# Substitutions in a minibinder against F-box and leucine rich repeat protein 17

The target is F-box and leucine rich repeat protein 17.

Target sequence: MTLRNLSSLDLRHITELDNETVMEIVKRCKNLSSLNLCLNWIINDRCVEVIAKEGQNLKELYLVSCKITDYALIAIGRYSMTIETVDVGWCKEITDQGATLIAQSSKSLRYLGLMRCDKVNEVTVEQLVQQYPHITFSTVLQDCKRTLERAYQMGWTPNMSAASS

Starting binder: PSPAERRRQRKDTLLEMQRVLRGMIDYPAISDANKREAQALLNAMEAVDPDQATEENIQSFVTKLHNLYMKILQ

The predicted pose of the binder on its target:
């Protein structure tokens, strides 16, 4: 397999993947534009910093359920000139500050995934949407929760008997 | 709520659930099995005329969306 010729690499949930292997892949795969690292909790902030510095053609980086903090977002905003899509859903240490700082610093960002970032306030996301209309902020599970809760208020609650059919 | 208001509530709820499901289908971290379930539920909702959705339609769809949501949270 000629992985070095690929522009897109999906490494979602690879049990034996480590930070050093990811960093080496990014350094060797100069044409890499899309990298999916979702569900690899070993992935840390330093790995993301190296990805941001070395991924000179990288446009998409998926980091859902990785063990990262605001520092990873700050590093992406500072060092990547090409990033368009970042998803940090289920990254429980991401806060309002990280979301705000990457939006401020990245000139290329078009999408920021924040699903189940419980330390990112909904008010802050509303403000970011207004201030950065060129960026889509994804909160799809928060939207689902709100849609369900509104339905519950209107009298349509989950029915365990109906669910069995 | 009046009958007209209730019909509007059913329509708005149905359309909003569809929007949420479309977002789930596109989300990379949701498993392929859960995406297939989301697509099947979306297809079922799209087969219902929003102006003619019944209470039973909406109740069934809300139950199924709730269950899918709980699976995804796990």
């Amino acid at each position: 397999m000629t992985l070095r010729n690929l522009s897109s690499l999906d490494l979602r949930h690879i049990t034996e993947l480590d930070n050093e292997t990811v960093m080496e892949i990014v350094k060797r795969c100069k044409n890499l534009s899309s990298l999916n690292l979702c569900l690899n909790w070993i992935i840390n902030d330093r790995c993301v910093e190296v990805i941001a510095k070395e991924g000179q053609n990288l446009k998409e980086l998926y980091l859902v359920s990785c063990k990262i903090t605001d520092y990873a977002l700050i590093a992406i905003g500072r060092y990547s000139m090409t990033i368009e899509t970042v998803d940090v859903g289920w990254c429980k240490e991401i806060t309002d500050q990280g979301a705000t700082l990457i939006a401020q610093s990245s000139k290329s960002l078009r999408y920021l995934g924040l699903m189940r970032c419980d330390k990112v306030n909904e008010v802050t996301v509303e403000q970011l949407v207004q201030q950065y209309p060129h960026i889509t902020f994804s909160t799809v599970l928060q939207d689902c929760k709100r849609t369900l809760e509104r339905a519950y208020q209107m009298g349509w609650t989950p029915n365990m008997s109906a669910a069995s059919s | 709520p009046s009958p007209a208001e209730r019909r509007r509530q059913r329509k708005d709820t149905l359309l909003e659930m569809q929007r949420v499901l479309r977002g789930m289908i596109d989300y990379p971290a949701i498993s392929d099995a859960n995406k297939r379930e989301a697509q099947a539920l979306l297809n079922a909702m799209e087969a219902v005329d929003p102006d003619q959705a019944t209470e039973e339609n909406i109740q069934s769809f809300v139950t199924k969306l709730h269950n899918l949501y709980m699976k995804i949270l796990q």

Every structure and outcome here reflects how a prediction model sees the interface, and none is a laboratory measurement.

## Step 1: R6Y/R19Q/V20A/V62M

Binder Arg6 hydrogen-bonds to the backbone of target Met154, and binder Arg19 forms a salt bridge with target Asp143. The binder's Val20 lies against target Asp143 and Cys144, its Val62 against target Ala151, Tyr152 and Trp156.

With all four replaced, the variant ranks far worse, and the starting design remains the baseline. The model cannot place it reliably. Losing the salt bridge and crowding the Val62 site are plausible causes, but neither is isolated.

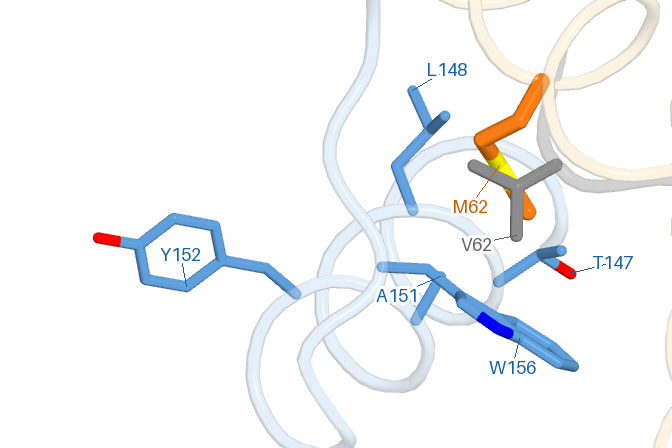
V62M among target Leu148, Ala151, Tyr152 and Trp156, with the old side chain gray, the new one orange and target residues blue. Here and below, any dashes link polar atoms that lie close in one sampled model; the text follows the consensus of the predictions, so the two can differ.

## Step 2: I58V/N67L/I72L

On the binder's third helix, Ile58 touches target Trp156, Asn67 has no steady partner, and Ile72 meets target Trp90 and Leu141.

The ranking hardly moves, so the baseline stays. Binder Val58 keeps its partner and Leu67 reaches target Met160, but Leu72 only grazes target Trp90. Gains and losses may cancel.

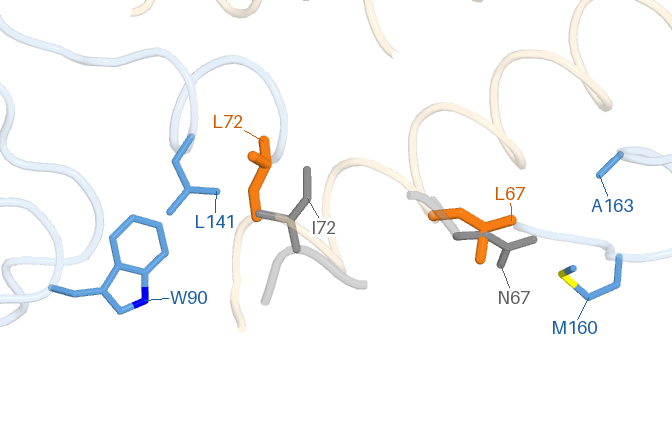
I72L and N67L with target Trp90, Leu141, Met160 and Ala163.

## Step 3: R6M/Q9N/M17H/H66I

Binder Arg6 and Gln9 contact target Met154, while binder Met17 brushes target Thr147. The binder's His66 rests against target Leu148 and Pro158 and hydrogen-bonds to target Tyr152.

By the model, this variant is far less likely to bind, and it is dropped. No dependable pose emerges. Isoleucine cannot reproduce the histidine's hydrogen bond, though any of the substitutions could contribute.

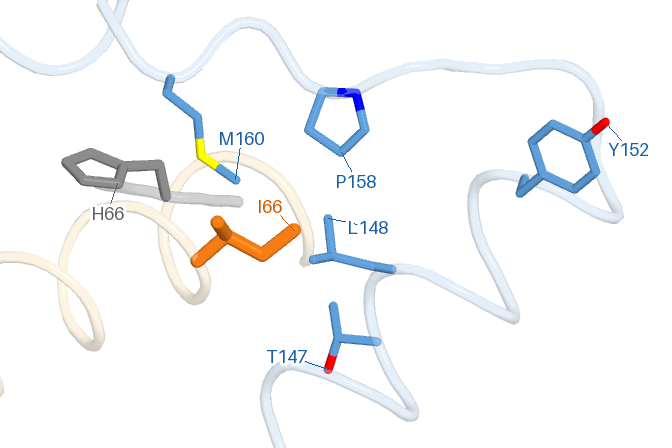
H66I near target Leu148, Tyr152 and Pro158.

## Step 4: R6K/E55I/T63I/L65R

The binder's Arg6 and Glu55 hydrogen-bond to target Met154 and Trp156, respectively. Its Thr63 skims the target loop around Pro158, and its Leu65 covers target Cys144 and Leu148.

The substitutions are predicted to weaken binding and are not kept. Binder Arg65 hydrogen-bonds to target Thr147 and the Asp143 backbone, but the pose shifts. Binder Arg10 and Thr13 leave target Trp156, and the Arg19 salt bridge breaks. A charge placed on a hydrophobic patch may move the binder as it finds polar partners.

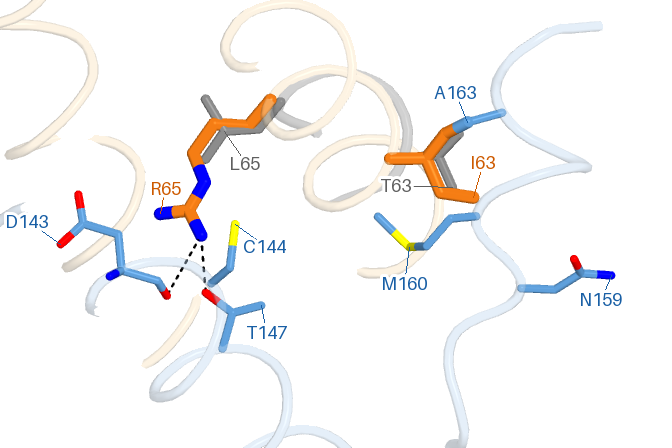
L65R and T63I with target Asp143, Cys144, Thr147 and Asn159, the old binder overlaid on the new pose.

## Step 5: R10Q/A29L/S31A/I72V

Binder Arg10 lies on target Trp156, and binder Ile72 on target Trp90 and Leu141. In the binder's first loop, Ala29 touches target Val64 and Ser31 has no steady contact.

Predicted binding is about the same, leaving the baseline in place. Binder Leu29 adds target Tyr62 and Asp87, whereas Val72 loses target Trp90. Binder Gln10 still meets the target's Trp156, suggesting that this contact needs no charge.

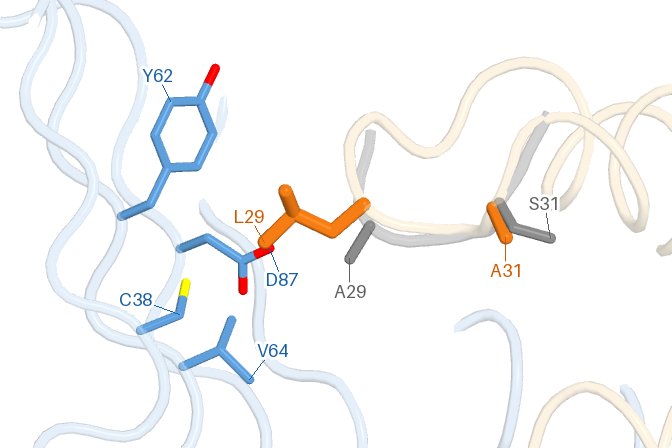
A29L and S31A near target Tyr62, Val64 and Asp87, the old binder overlaid on the new pose.

## Step 6: R8Q/Q18M/D26A/Q52E

Binder Arg8 and Gln18 sit in the first helix, Asp26 and Gln52 in loops. None steadily touches the target.

The variant ranks level with the baseline and is not adopted. The new residues also lack target partners, which probably explains why even changes of charge matter little.

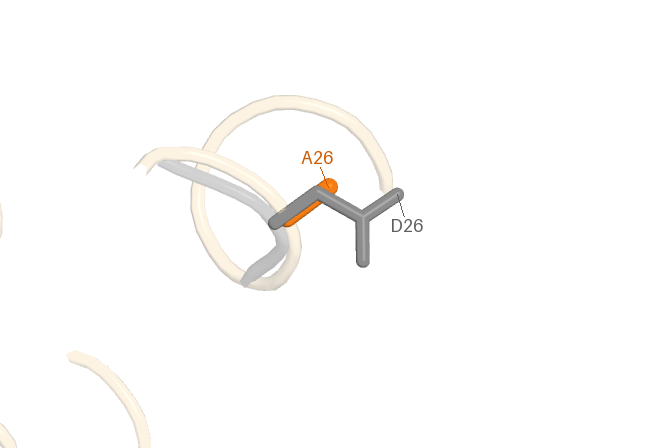
D26A, with the old binder overlaid on the new pose and no target residue near enough to draw.

## Step 7: R6W/Q9L/M24G/Y27H

On the binder's first helix, Arg6 contacts target Met154 and Trp156, Gln9 touches target Met154, and Met24 touches target Cys144. Binder Tyr27, in the following loop, hydrogen-bonds to target Asp87 and lies against target Trp90 and Met115.

This design ranks far better and becomes the baseline. Binder Trp6 meets target Trp156 and binder Leu9 meets target Met154, matching nonpolar surfaces. Binder Gly24 has almost no contact, while His27 settles against target Arg116 and Val140, and Pro28 against target Asp118. Better hydrophobic packing, a resettled loop or both may account for the gain.

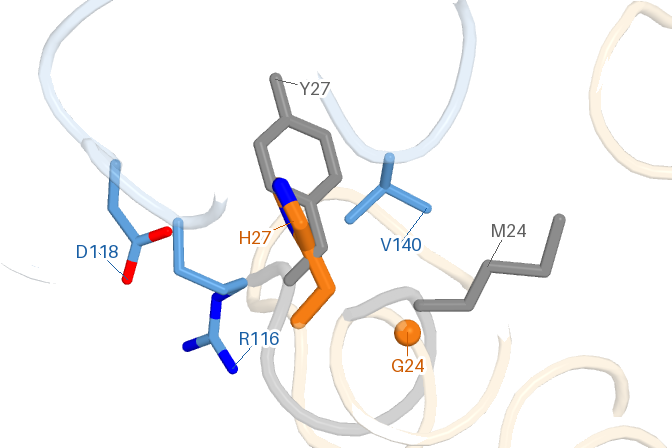
Y27H and M24G with target Arg116, Asp118 and Val140, the old binder overlaid on the new pose.

## Step 8: L9V/R19V/I72L

In the new baseline, binder Leu9 touches target Met154, Arg19 pairs with target Asp143, and Ile72 meets target Leu141.

The model predicts weaker binding, so the baseline holds. Binder Val9 and Leu72 keep their partners, but Val19 has none. The lost salt bridge is the likeliest cause, although a new one forms between binder Glu16 and target Arg150.

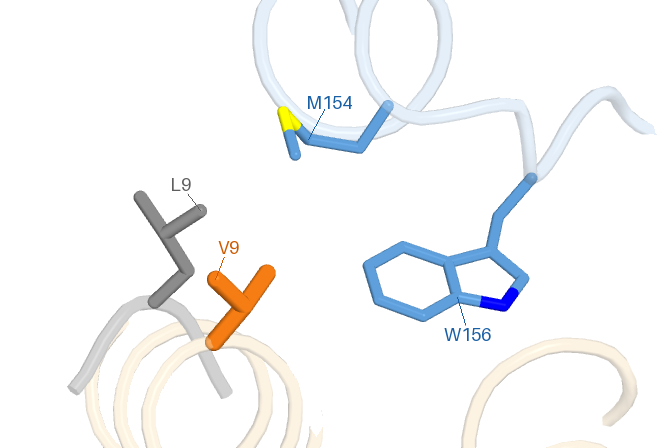
L9V beside target Met154 and Trp156.

## Step 9: R10I/H27S/Y69V

Binder Arg10 touches target Trp156, and binder His27 touches target Arg116 and Val140. The binder's Tyr69 spans Leu141, Cys144, Lys145 and Leu148 on the target helix.

The result ranks worse and is set aside. Binder Ile10 keeps its contact, but Ser27 loses target Val140, and Val69 loses target Cys144 and Lys145. Binder Val62 and Leu65 also shed contacts. Valine, short and less suited to helices, may cover this surface poorly.

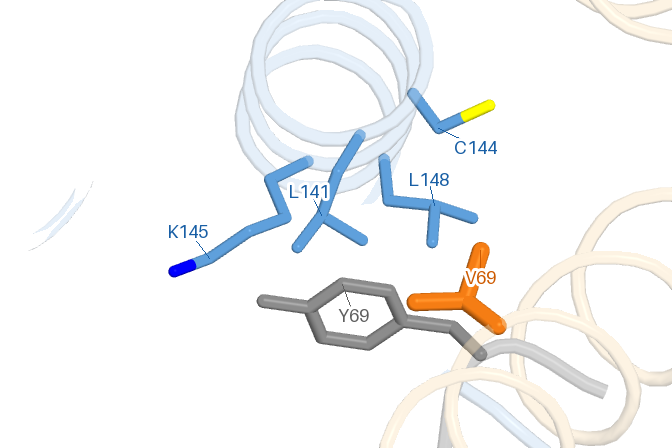
Y69V against target Leu141, Cys144, Lys145 and Leu148.

## Step 10: E55W/T63Y/Y69V

Along the binder's third helix, Glu55 hydrogen-bonds to target Trp156, Thr63 bonds to the backbone of target Asn159, and Tyr69 covers the target helix around Cys144.

Binding is predicted to weaken greatly, and nothing carries forward. The binder adopts a different pose, with Trp55 at target Arg116 and Val140, Val69 at target Arg150 and Met154, and Tyr63 unengaged. Replacing two polar anchors with bulky rings may disfavor the earlier arrangement.

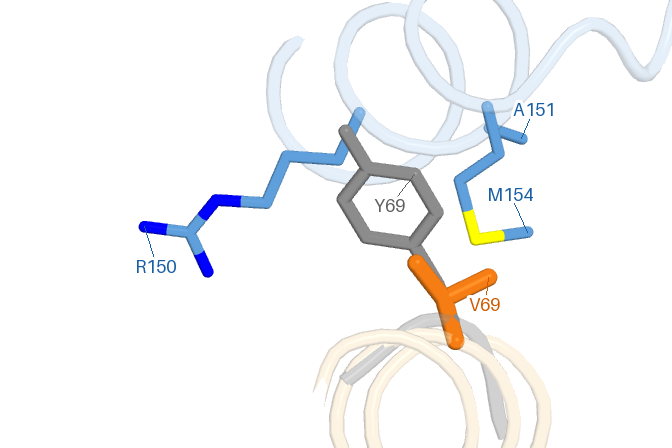
Y69V with target Arg150, Ala151 and Met154, the old binder overlaid on the new pose.

## Step 11: H27D/Q39K/Y69L

Binder His27 lies against target Arg116 and Val140, and binder Tyr69 against target Leu141, Cys144, Lys145 and Leu148. Gln39, on the binder's second helix, has no steady partner.

These substitutions are predicted to strengthen binding, and all enter the baseline. Binder Leu69 keeps target Cys144, Lys145 and Leu148, and binder Leu73 now reaches target Lys145. Leucine may provide the reach that valine lacks with less bulk than tyrosine. Binder Asp27 touches the oppositely charged target Arg116 but also nears the like-charged Asp118, and binder Lys39 stays free. The individual effects cannot be separated.

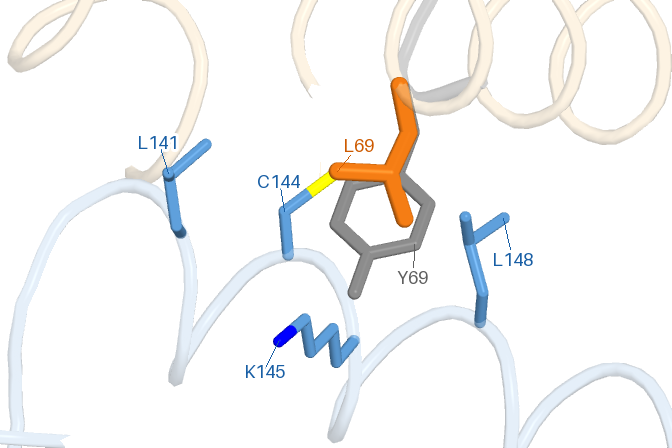
Y69L against target Leu141, Cys144, Lys145 and Leu148.

## Step 12: R19S/D27Y/E55L/L73Y

Binder Arg19 and Glu55 make polar links to target Asp143 and Trp156, respectively. Binder Asp27 touches target Arg116, and binder Leu73 touches target Lys145.

The variant ranks far worse and is discarded. In a shifted pose, binder Ser19 lands at target Pro158 and Asn159, and binder Tyr27 takes over target Trp156 from the binder's Trp6, Arg10 and Thr13. The removed polar links probably help align the helices on the target.

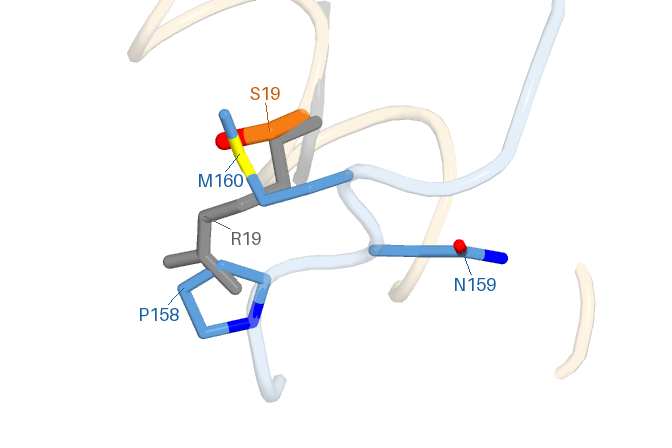
R19S near target Pro158, Asn159 and Met160, the old binder overlaid on the new pose.

## Step 13: L9I/V20A/Q59M/N67Y

The binder's Leu9 touches target Met154, and its Val20 touches target Asp143 and Cys144. Its Gln59 hydrogen-bonds to the backbone of target Thr157, while its Asn67 grazes target Met160 and Ala163.

By the model, binding becomes far less likely, so the baseline stands. All the new residues touch the target, and the contacts do not explain so large a fall. Methionine's loss of the hydrogen bond and alanine's smaller surface may contribute.

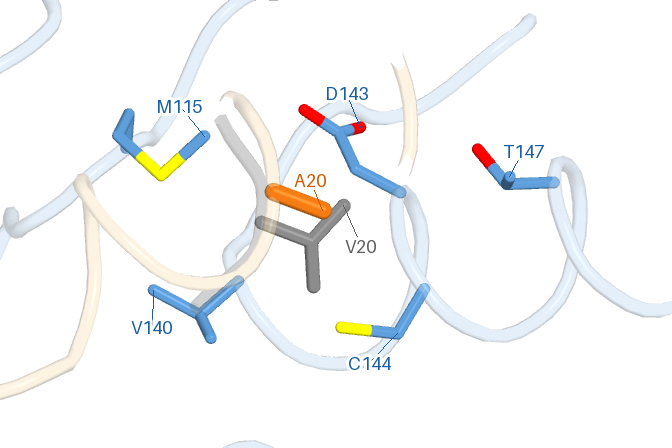
V20A near target Val140, Asp143, Cys144 and Thr147.

## Step 14: R19K/D27S/Q59N

Binder Arg19 pairs with target Asp143, Asp27 rests against target Arg116, and Gln59 bonds to the target's Thr157 backbone.

This combination ranks worse and is not retained. Binder Ser27 keeps its partner, but Lys19 forms no salt bridge and Asn59 loses the hydrogen bond. Geometry seems to matter: lysine keeps the charge without arginine's forked tip, and asparagine is one carbon shorter than glutamine.

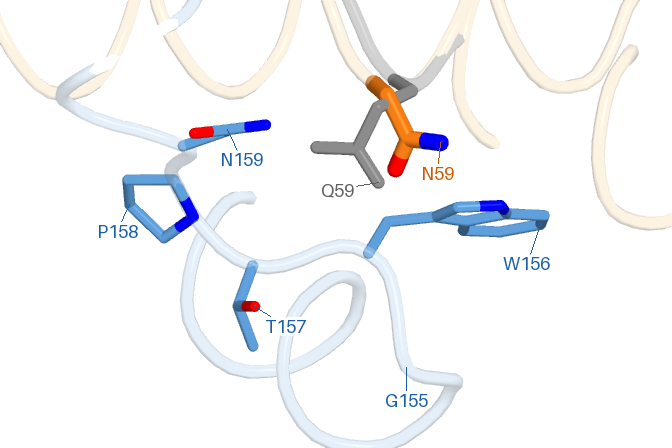
Q59N beside target Trp156, Thr157 and Pro158.

## Step 15: L9V/P28G/V62R/L65Y

Binder Leu9 and Pro28 touch target Met154 and Asp118, respectively. Binder Val62 sits among target Ala151, Tyr152 and Trp156, and binder Leu65 covers target Cys144 and Leu148.

Far weaker binding is predicted, and the baseline is unchanged. The model finds no trustworthy placement. A long, charged arginine in valine's hydrophobic site is a likely cause, though glycine may also loosen the loop.

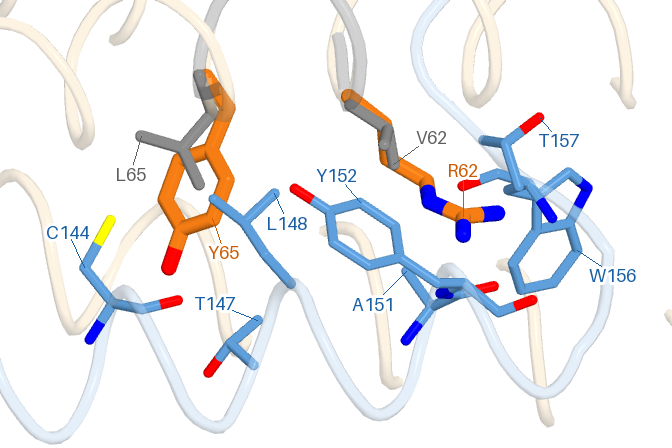
V62R and L65Y with target Cys144, Leu148, Ala151, Tyr152 and Trp156, the variant overlaid on the earlier pose.

## Step 16: E55D/L65Y/N67V

Binder Glu55 hydrogen-bonds to target Trp156, Leu65 lies on target Cys144 and Leu148, and Asn67 lightly contacts target Met160 and Ala163.

The variant ranks worse and is left behind. Binder Tyr65 adds target Thr147 and Val67 meets target Met160, but the shorter Asp55 loses the hydrogen bond. Extra packing apparently fails to make up for it, or tyrosine may fit less comfortably than leucine.

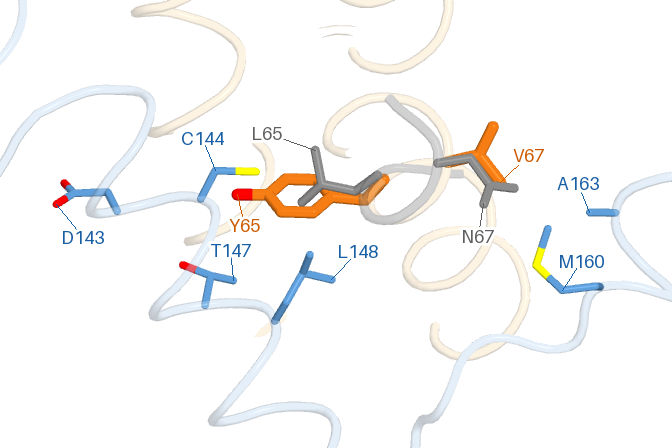
L65Y and N67V with target Cys144, Thr147, Leu148 and Met160.

## The final design and what the target favors

The best design comes from step 11 and carries R6W/Q9L/M24G/Y27D/Q39K/Y69L relative to the start. It ranks far better than the starting binder, and its interface is confidently predicted.

Final binder: PSPAEWRRLRKDTLLEMQRVLRGGIDDPAISDANKREAKALLNAMEAVDPDQATEENIQSFVTKLHNLLMKILQ

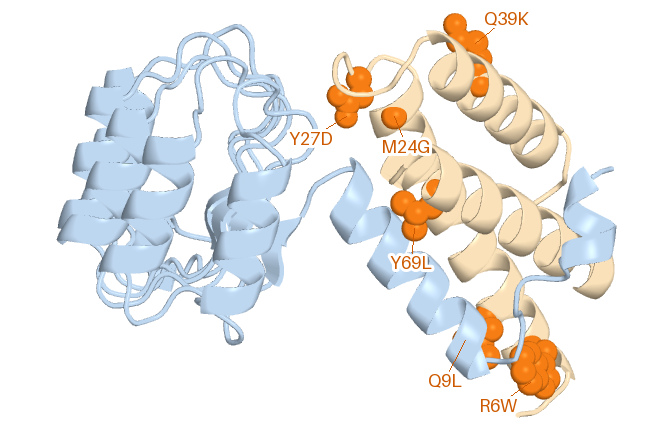
The final complex, with the target pale blue, the binder pale orange and side chains that differ from the start as orange spheres.

Because substitutions always come in groups, preferences at single positions are inferred. The predictions favor hydrophobic cover over two target regions. Around target Met154 and Trp156, they favor an aromatic residue at binder position 6 and leucine at 9, supported by binder Arg10, Thr13, Ile58 and a compact Val62. Along the target helix from Leu141 to Leu148, they favor aliphatic side chains: binder Val20, Leu65, Leu69, Ile72 and Leu73.

They also favor polar groups of suitable reach, linking binder Arg19 to target Asp143, binder Glu55 to target Trp156, binder His66 to target Tyr152, and binder Gln59 and Thr63 to the target backbone at Thr157 and Asn159. Modest changes at binder positions 58 and 72 appear tolerated. The predictions argue against shortening or removing the polar anchors, placing bulk or charge at binder positions 62 and 65, and trimming position 20 to alanine or 69 to valine.